Reading a nanobody interface with a Clostridium perfringens helix-turn-helix protein

The target was a helix-turn-helix domain-containing protein from Clostridium perfringens, or possibly one domain of it: MCYKISLKNIRSYRKLKGYSQLRLAEEIGTSPATISRLENDREKAPKLDVIEQIGNVLKVSPFDLMELYEK

The starting binder was a nanobody of 124 residues: ELQLVESGGGLVQAGGSLTVSCAASGRTISTYVMGWSRQAPGKERELVAGITRSGKTNYADSVKGRFTISRDNAKNTLYLQMNSLKPEDTAMYYCAAPGGPSPKGDDDDDALYWGQGTQVTVSG

Predicted structure:
């Protein structure tokens, strides 16, 4: 049994909260490219502190930013 | 294509309750993160509730404990139950589907879908 964690809910909640990638990146002190990689599951080793910072800015629990998929 | 139609708005007294619905057609909503936003005259649109594909919910502080978002996948419908309504809850309420999660990087689900809204008016 295999599973995968996705961070694509970051994009969903960012859009729902009216944030551009640039504005979100500025608020947490990172680049828009980092936000894009996280949102598209292209960051190989996402840092938990970055996910926590995104949750704090968007006022969404880090757990709601993640989805578990079973393969 | 996903189409969203809100309904159930109306006039209600302060302290009352109301449920608004969002009927979806064209695609199944179970694969989307969905939300309810509201916009009062002269104000920015505010997300009040969200629900993930797995059913985890999130609420704005201003409505936490009073509003409940839910989804009925069999009816392809999103709901917002609003209790203990206040005049400041008066707004046009919109449902939204800003995209669904996919571990395979399915970028075609990045589209943003909104309904036309349903008016909720709370009188004091």
């Amino acid at each position: 049994m295999c599973y995968k964690i996705s961070l694509k809910n970051i994009r969903s909640y960012r859009k729902l909260k009216g944030y551009s990638q640039l504005r979100l990146a500025e608020e947490i002190g990172t680049s828009p490219a980092t936000i894009s990689r996280l949102e598209n599951d292209r960051e190989k080793a996402p840092k938990l502190d970055v996910i926590e910072q995104i949750g704090n800015v968007l006022k969404v629990s880090p757990f709601d930013l993640m989805e578990l998929y079973e393969k | 294509e996903l189409q969203l139609v809100e309904s159930g708005g109306g006039l209600v007294q302060a302290g009352g309750s109301l449920t608004v619905s969002c009927a979806a057609s064209g695609r199944t909503i179970s694969t989307y993160v969905m939300g309810w936003s509201r916009q009062a005259p002269g104000k920015e649109r505010e997300l009040v509730a969200g629900i993930t594909r797995s059913g985890k919910t999130n609420y704005a502080d201003s409505v936490k404990g009073r509003f409940t978002i839910s989804r009925d996948n069999a009816k392809n419908t999103l709901y917002l139950q609003m209790n203990s309504l206040k005049p400041e809850d008066t707004a046009m309420y919109y449902c939204a589907a800003p995209g669904g999660p996919s571990p395979k990087g399915d970028d075609d689900d990045d589209a943003l879908y909104w309904g036309q809204g349903t008016q909720v008016t709370v009188s004091g």

The site was mostly helical. It included a lysine-rich stretch of the target from K8 to K17, together with N40 and a second stretch running from the K59–S61 loop through helical F63 and D64 to E67 in a strand. Both chains are numbered sequentially, without an antibody scheme. All structures and effects on binding were computed rather than measured. Each trial altered the best binder so far, called the reference, which at first was a design that could not be placed reliably on the target.

Trial 1 made P98Y in CDR3, the binder's third variable loop, where no contacts could yet be assigned to the proline. The variant ranked lower. Its placement was also uncertain, leaving no structural explanation.

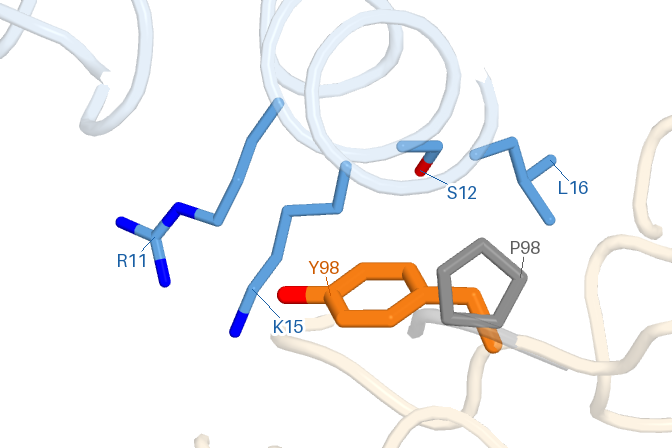
P98Y is shown with the old side chain in gray, the new one in orange and target R11, S12, K15 and L16 in blue. Throughout, dashed lines are the polar contacts of just the one model drawn; some don't hold up in repeat predictions, and the text doesn't count them.

Trial 2 changed another CDR3 proline with unknown partners, through P101R. The substitution was predicted to be harmless but brought no gain, and it was not kept. The arginine found no consistent partner on the target.

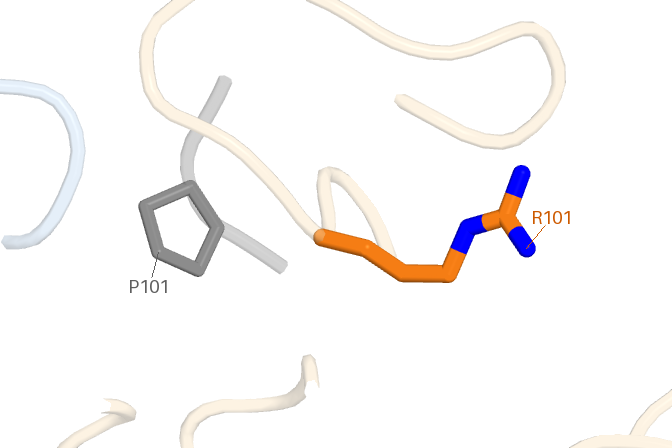
P101R is shown with the old binder overlaid on the new pose and no target residue near enough to draw.

Trial 3 combined K56R/P101K, in CDR2 and CDR3 respectively, where neither original residue had assignable contacts. The pair was predicted to boost binding greatly and became the reference. Binder R56 lay against target F63 and formed a salt bridge with target D64, while binder K101 made no lasting contact. Arginine's flat, charged tip suits an aromatic ring beside a carboxylate, although this trial alone could not divide the credit.

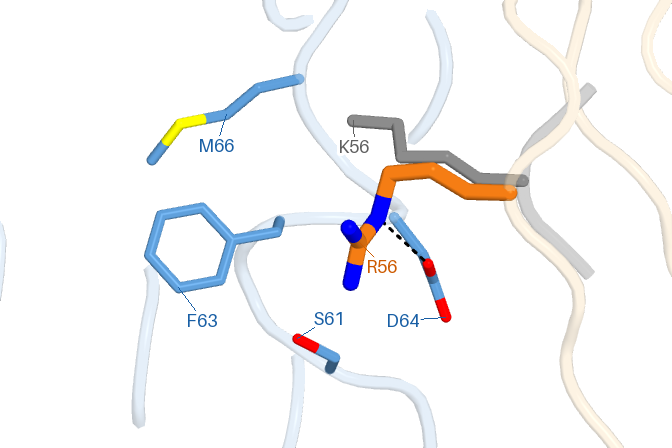
K56R is shown with target S61, F63, D64 and M66.

Trial 4 introduced V33L in CDR1, where valine rested against target S12 and Y13. It underperformed in silico. Leucine kept both contacts and reached target N9, and new hydrogen bonds joined binder R56 to the target backbone at F63 and M66, and the binder's D110 backbone to target K15. However, binder T52 lost its contact with target Y13. The longer side chain may have disturbed the fit around that tyrosine, despite the added contacts.

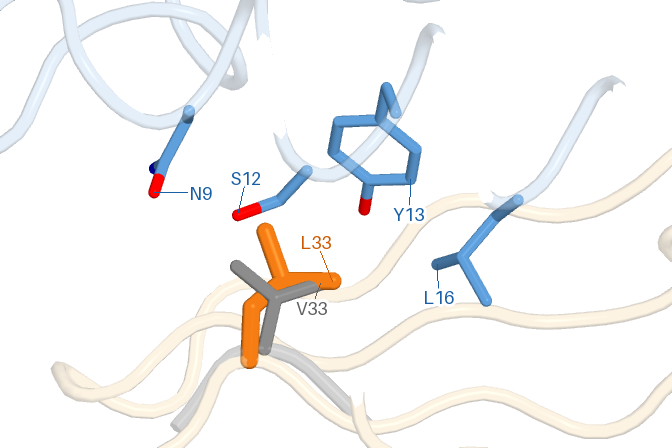
V33L is shown with target N9, S12, Y13 and L16.

In trial 5, R56E replaced the arginine that engaged target F63 and D64. The variant was predicted to bind far worse. It could no longer be placed reliably, plausibly because glutamate would repel the aspartate that arginine had attracted.

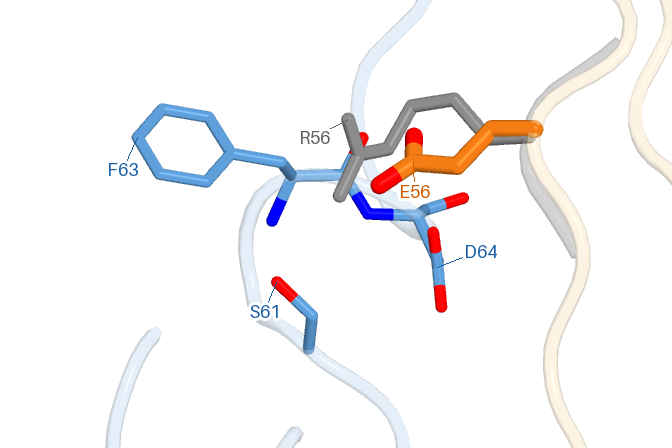
R56E is shown overlaid on the earlier design's pose, with target S61, F63 and D64.

Trial 6 made D107Y in CDR3, where aspartate lay against target R11 in a salt bridge. This was predicted to be harmful. Tyrosine touched target R11 and N40 but could not pair charges. The lost bridge, the added bulk or both may have been responsible.

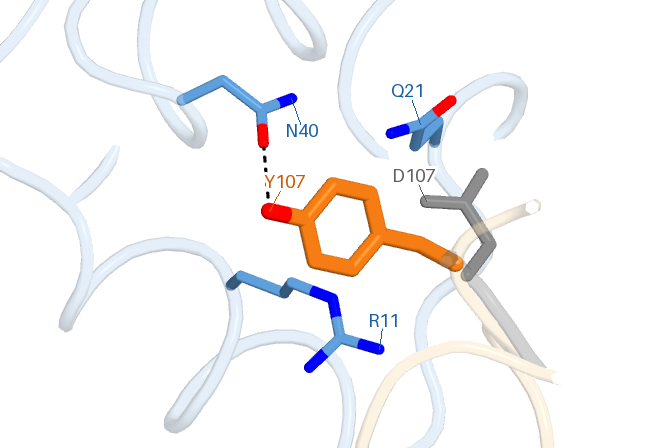
D107Y is shown with target R11, Q21 and N40.

Trial 7, K101P, restored the original proline in place of a lysine with no regular target partner. The ranking was essentially unchanged, and the reference kept K101. Proline had no regular partner either. Because this variant differed from the start only by K56R, it tied the large gain of trial 3 to that arginine. Positive charge alone apparently did not suffice at binder position 56, since the original lysine had it too.

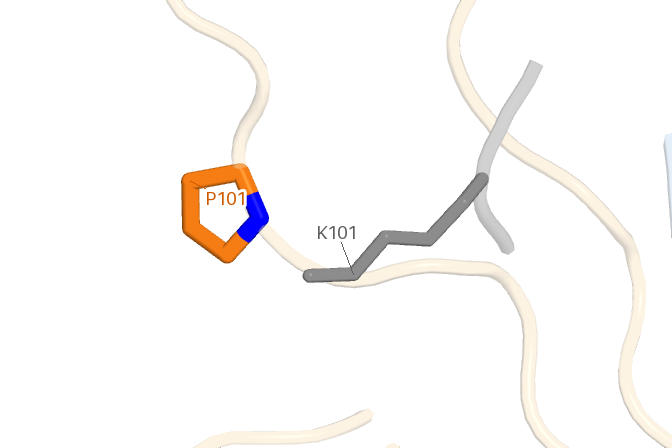
K101P is shown with the old binder overlaid on the new pose and no target residue within drawing range.

Trial 8 placed A111Y in CDR3, where alanine only grazed target K15. The variant ranked far lower. Tyrosine made the same marginal contact, so the contacts did not explain the drop. One possibility was that the loop could not comfortably accommodate the ring.

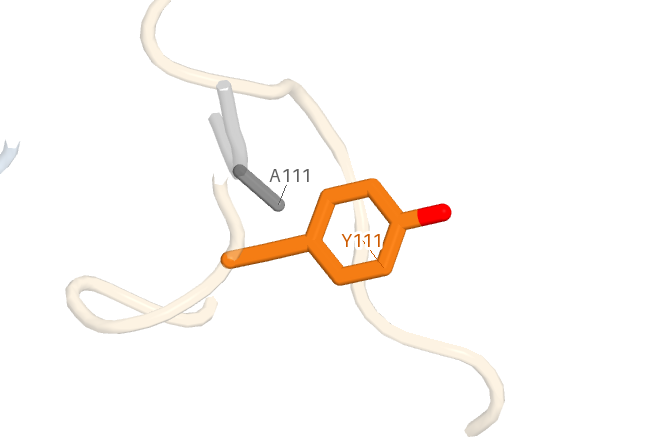
A111Y is shown with no target residue close enough to draw.

Trial 9 made N58P in CDR2, where asparagine hydrogen-bonded to the backbone of target K59 and leaned on target V60. It was predicted to diminish binding sharply, and no dependable placement remained. Proline cannot donate a hydrogen bond and restricts the backbone, so it probably removed an anchor and may also have distorted CDR2.

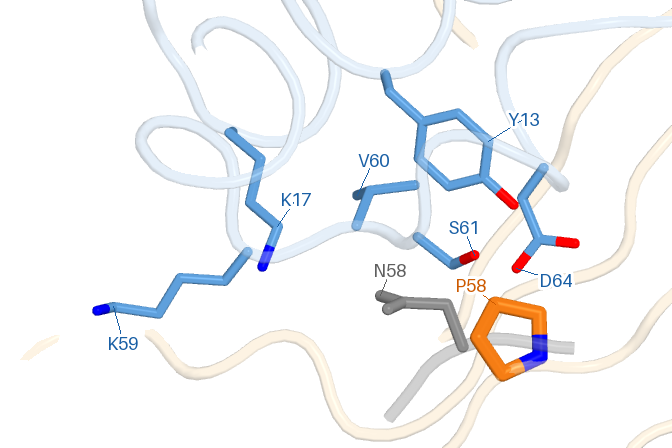
N58P is shown with target Y13, K17, K59, V60, S61 and D64.

Trial 10, P98A, replaced a CDR3 proline that made no persistent target contact. The variant outperformed the reference in silico and took its place. Alanine settled against target S12 and L16, with a hydrogen bond from its backbone to S12, and the backbone of binder D110 gained one to target K15. Removing proline frees a backbone NH and relaxes the chain, which may have let the loop meet the helix. Small size probably mattered too, since tyrosine here had ranked lower, albeit in the starting design.

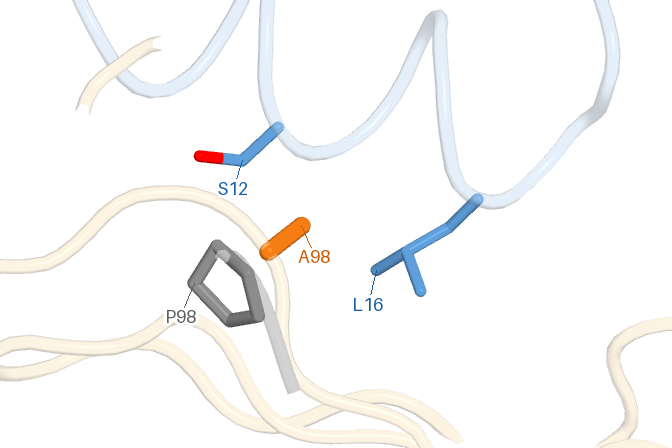
P98A is shown with target S12 and L16.

Trial 11 introduced G50F in CDR2, where glycine just brushed target Y13. This was predicted to be very harmful. Phenylalanine contacted target Y13, L16, K17 and V60, but the binder shifted. Although its S54 gained a hydrogen bond to target D64, its V33, L47 and R53 lost interactions with target S12, Y13 and E67, respectively. The ring seemed to act as a wedge where there was little spare room.

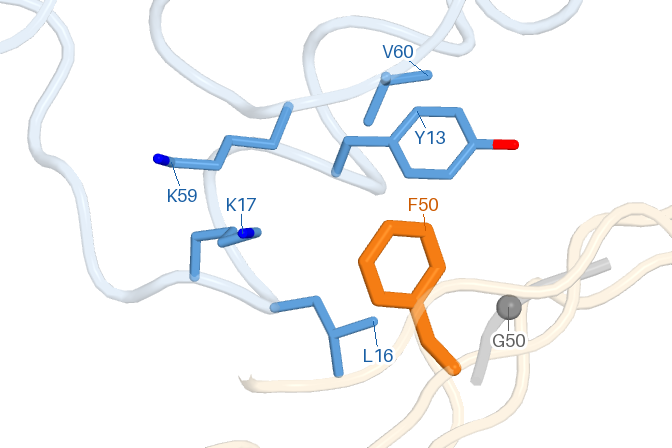
G50F is shown with target Y13, L16, K17, K59 and V60.

Trial 12 made D109K in CDR3, where aspartate formed salt bridges with target K8 and R11 and lay against the latter. The variant was predicted to bind worse. Lysine still touched R11 and made a backbone hydrogen bond with it, but both bridges disappeared, as did one from binder D110 to target R11. A positive side chain probably suited this basic patch poorly.

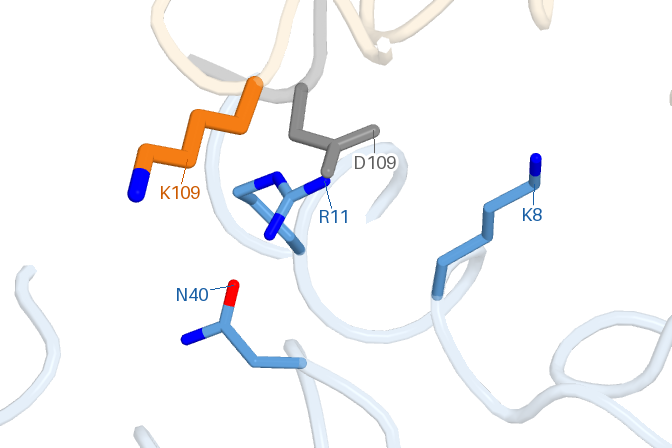
D109K is shown with target K8, R11 and N40.

Trial 13, A111G, removed the methyl group of the alanine that skimmed target K15. It was predicted to be neutral, and alanine stayed. Glycine touched K15 just as lightly. Together with the tyrosine result, this suggested that the position needed smallness more than any particular contact.

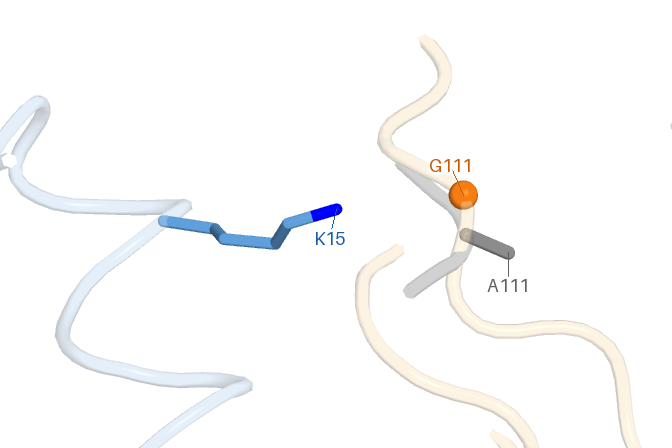
A111G is shown with target K15.

Trial 14 made D107Q, at an aspartate whose salt bridge in the current reference was with target K8. The variant ranked about level and was not carried forward. Glutamine held no stable contact, so that bridge appeared dispensable. The earlier tyrosine may therefore have suffered from its bulk, although the two trials had different references and removed different bridges.

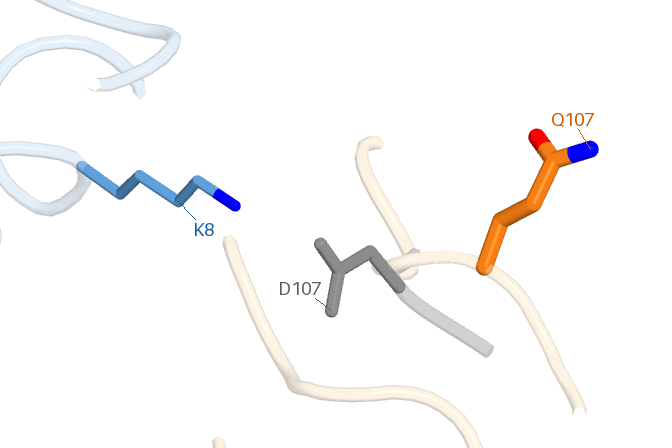
D107Q is shown with target K8.

Trial 15 introduced R53S in CDR2, where arginine rested on target E67 and hydrogen-bonded to it through the backbone. The substitution was predicted to be helpful, and the variant became the reference. Serine made a hydrogen bond to E67. A short hydroxyl side chain may have fitted there more easily than a long arginine that had formed no salt bridge.

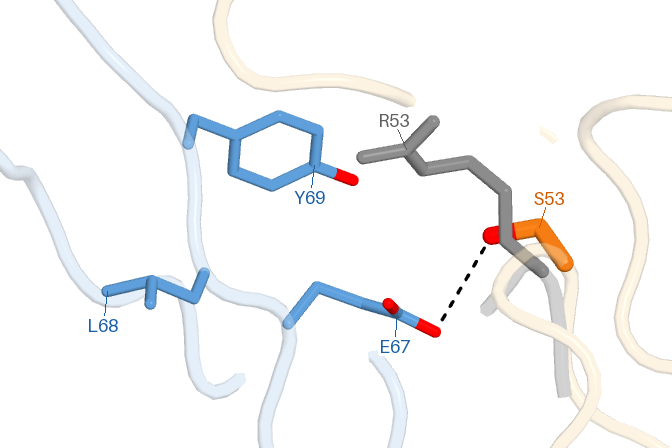
R53S is shown with target E67, L68 and Y69.

Trial 16 made P103D in CDR3, where proline had no sustained contact with the target. Predicted binding hardly moved, and the reference stood. Aspartate also went unpartnered, suggesting that this position contributed little to the interface.

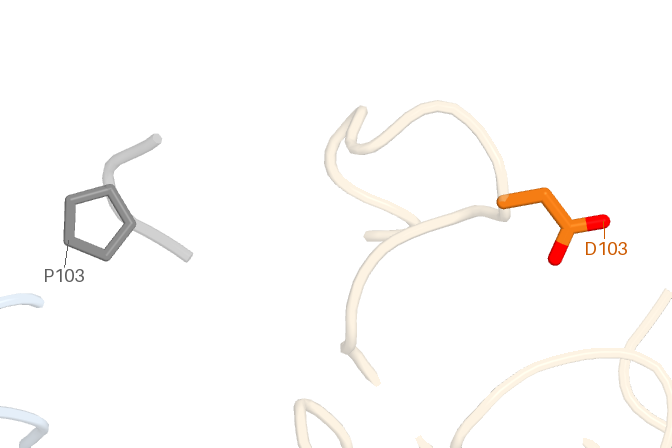
P103D is shown with the old binder overlaid on the new pose and no target residue near enough to include.

The best design overall came from trial 15 and carried R53S/K56R/P98A/P101K. It ranked far higher than the start, with a confidently predicted interface, and had this sequence: ELQLVESGGGLVQAGGSLTVSCAASGRTISTYVMGWSRQAPGKERELVAGITSSGRTNYADSVKGRFTISRDNAKNTLYLQMNSLKPEDTAMYYCAAAGGKSPKGDDDDDALYWGQGTQVTVSG

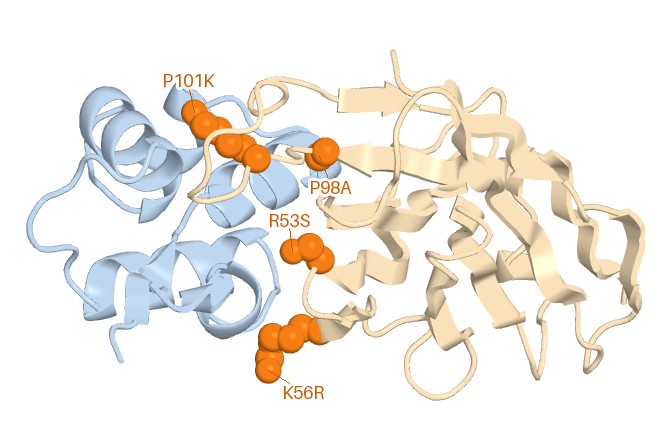
The whole final complex is shown with the target in pale blue, the binder in pale orange and the side chains that differ from the start as orange spheres.

Against this target, the predictions favored a binder anchored through CDR2. The clearest preference was for arginine at binder position 56, over lysine or glutamate, beside target F63 and D64. Asparagine at binder position 58 reached the target's K59 backbone, and serines at binder positions 53 and 54 hydrogen-bonded to target E67. On the helix, binder V33, framework L47 and A98 covered the target surface around S12, Y13 and L16, with compact side chains preferred at 33 and 98. Binder L112 met target K15, although it, like L47 and S54, was never varied.

The predictions also favored acidic CDR3 residues near target K8 and R11. Binder D110 bridged to R11 in the final model, and aspartate outranked lysine at 109, even though D109 was not among the final contacts. They disfavored proline at binder positions 58 and 98, charge reversal at 56 and 109, and the aromatic rings tried at 50, 98, 107 and 111, while positions 101 and 103 tolerated the changes made. Overall, they favored matched charges and side chains small enough to let the surfaces meet over bulk that merely added contacts.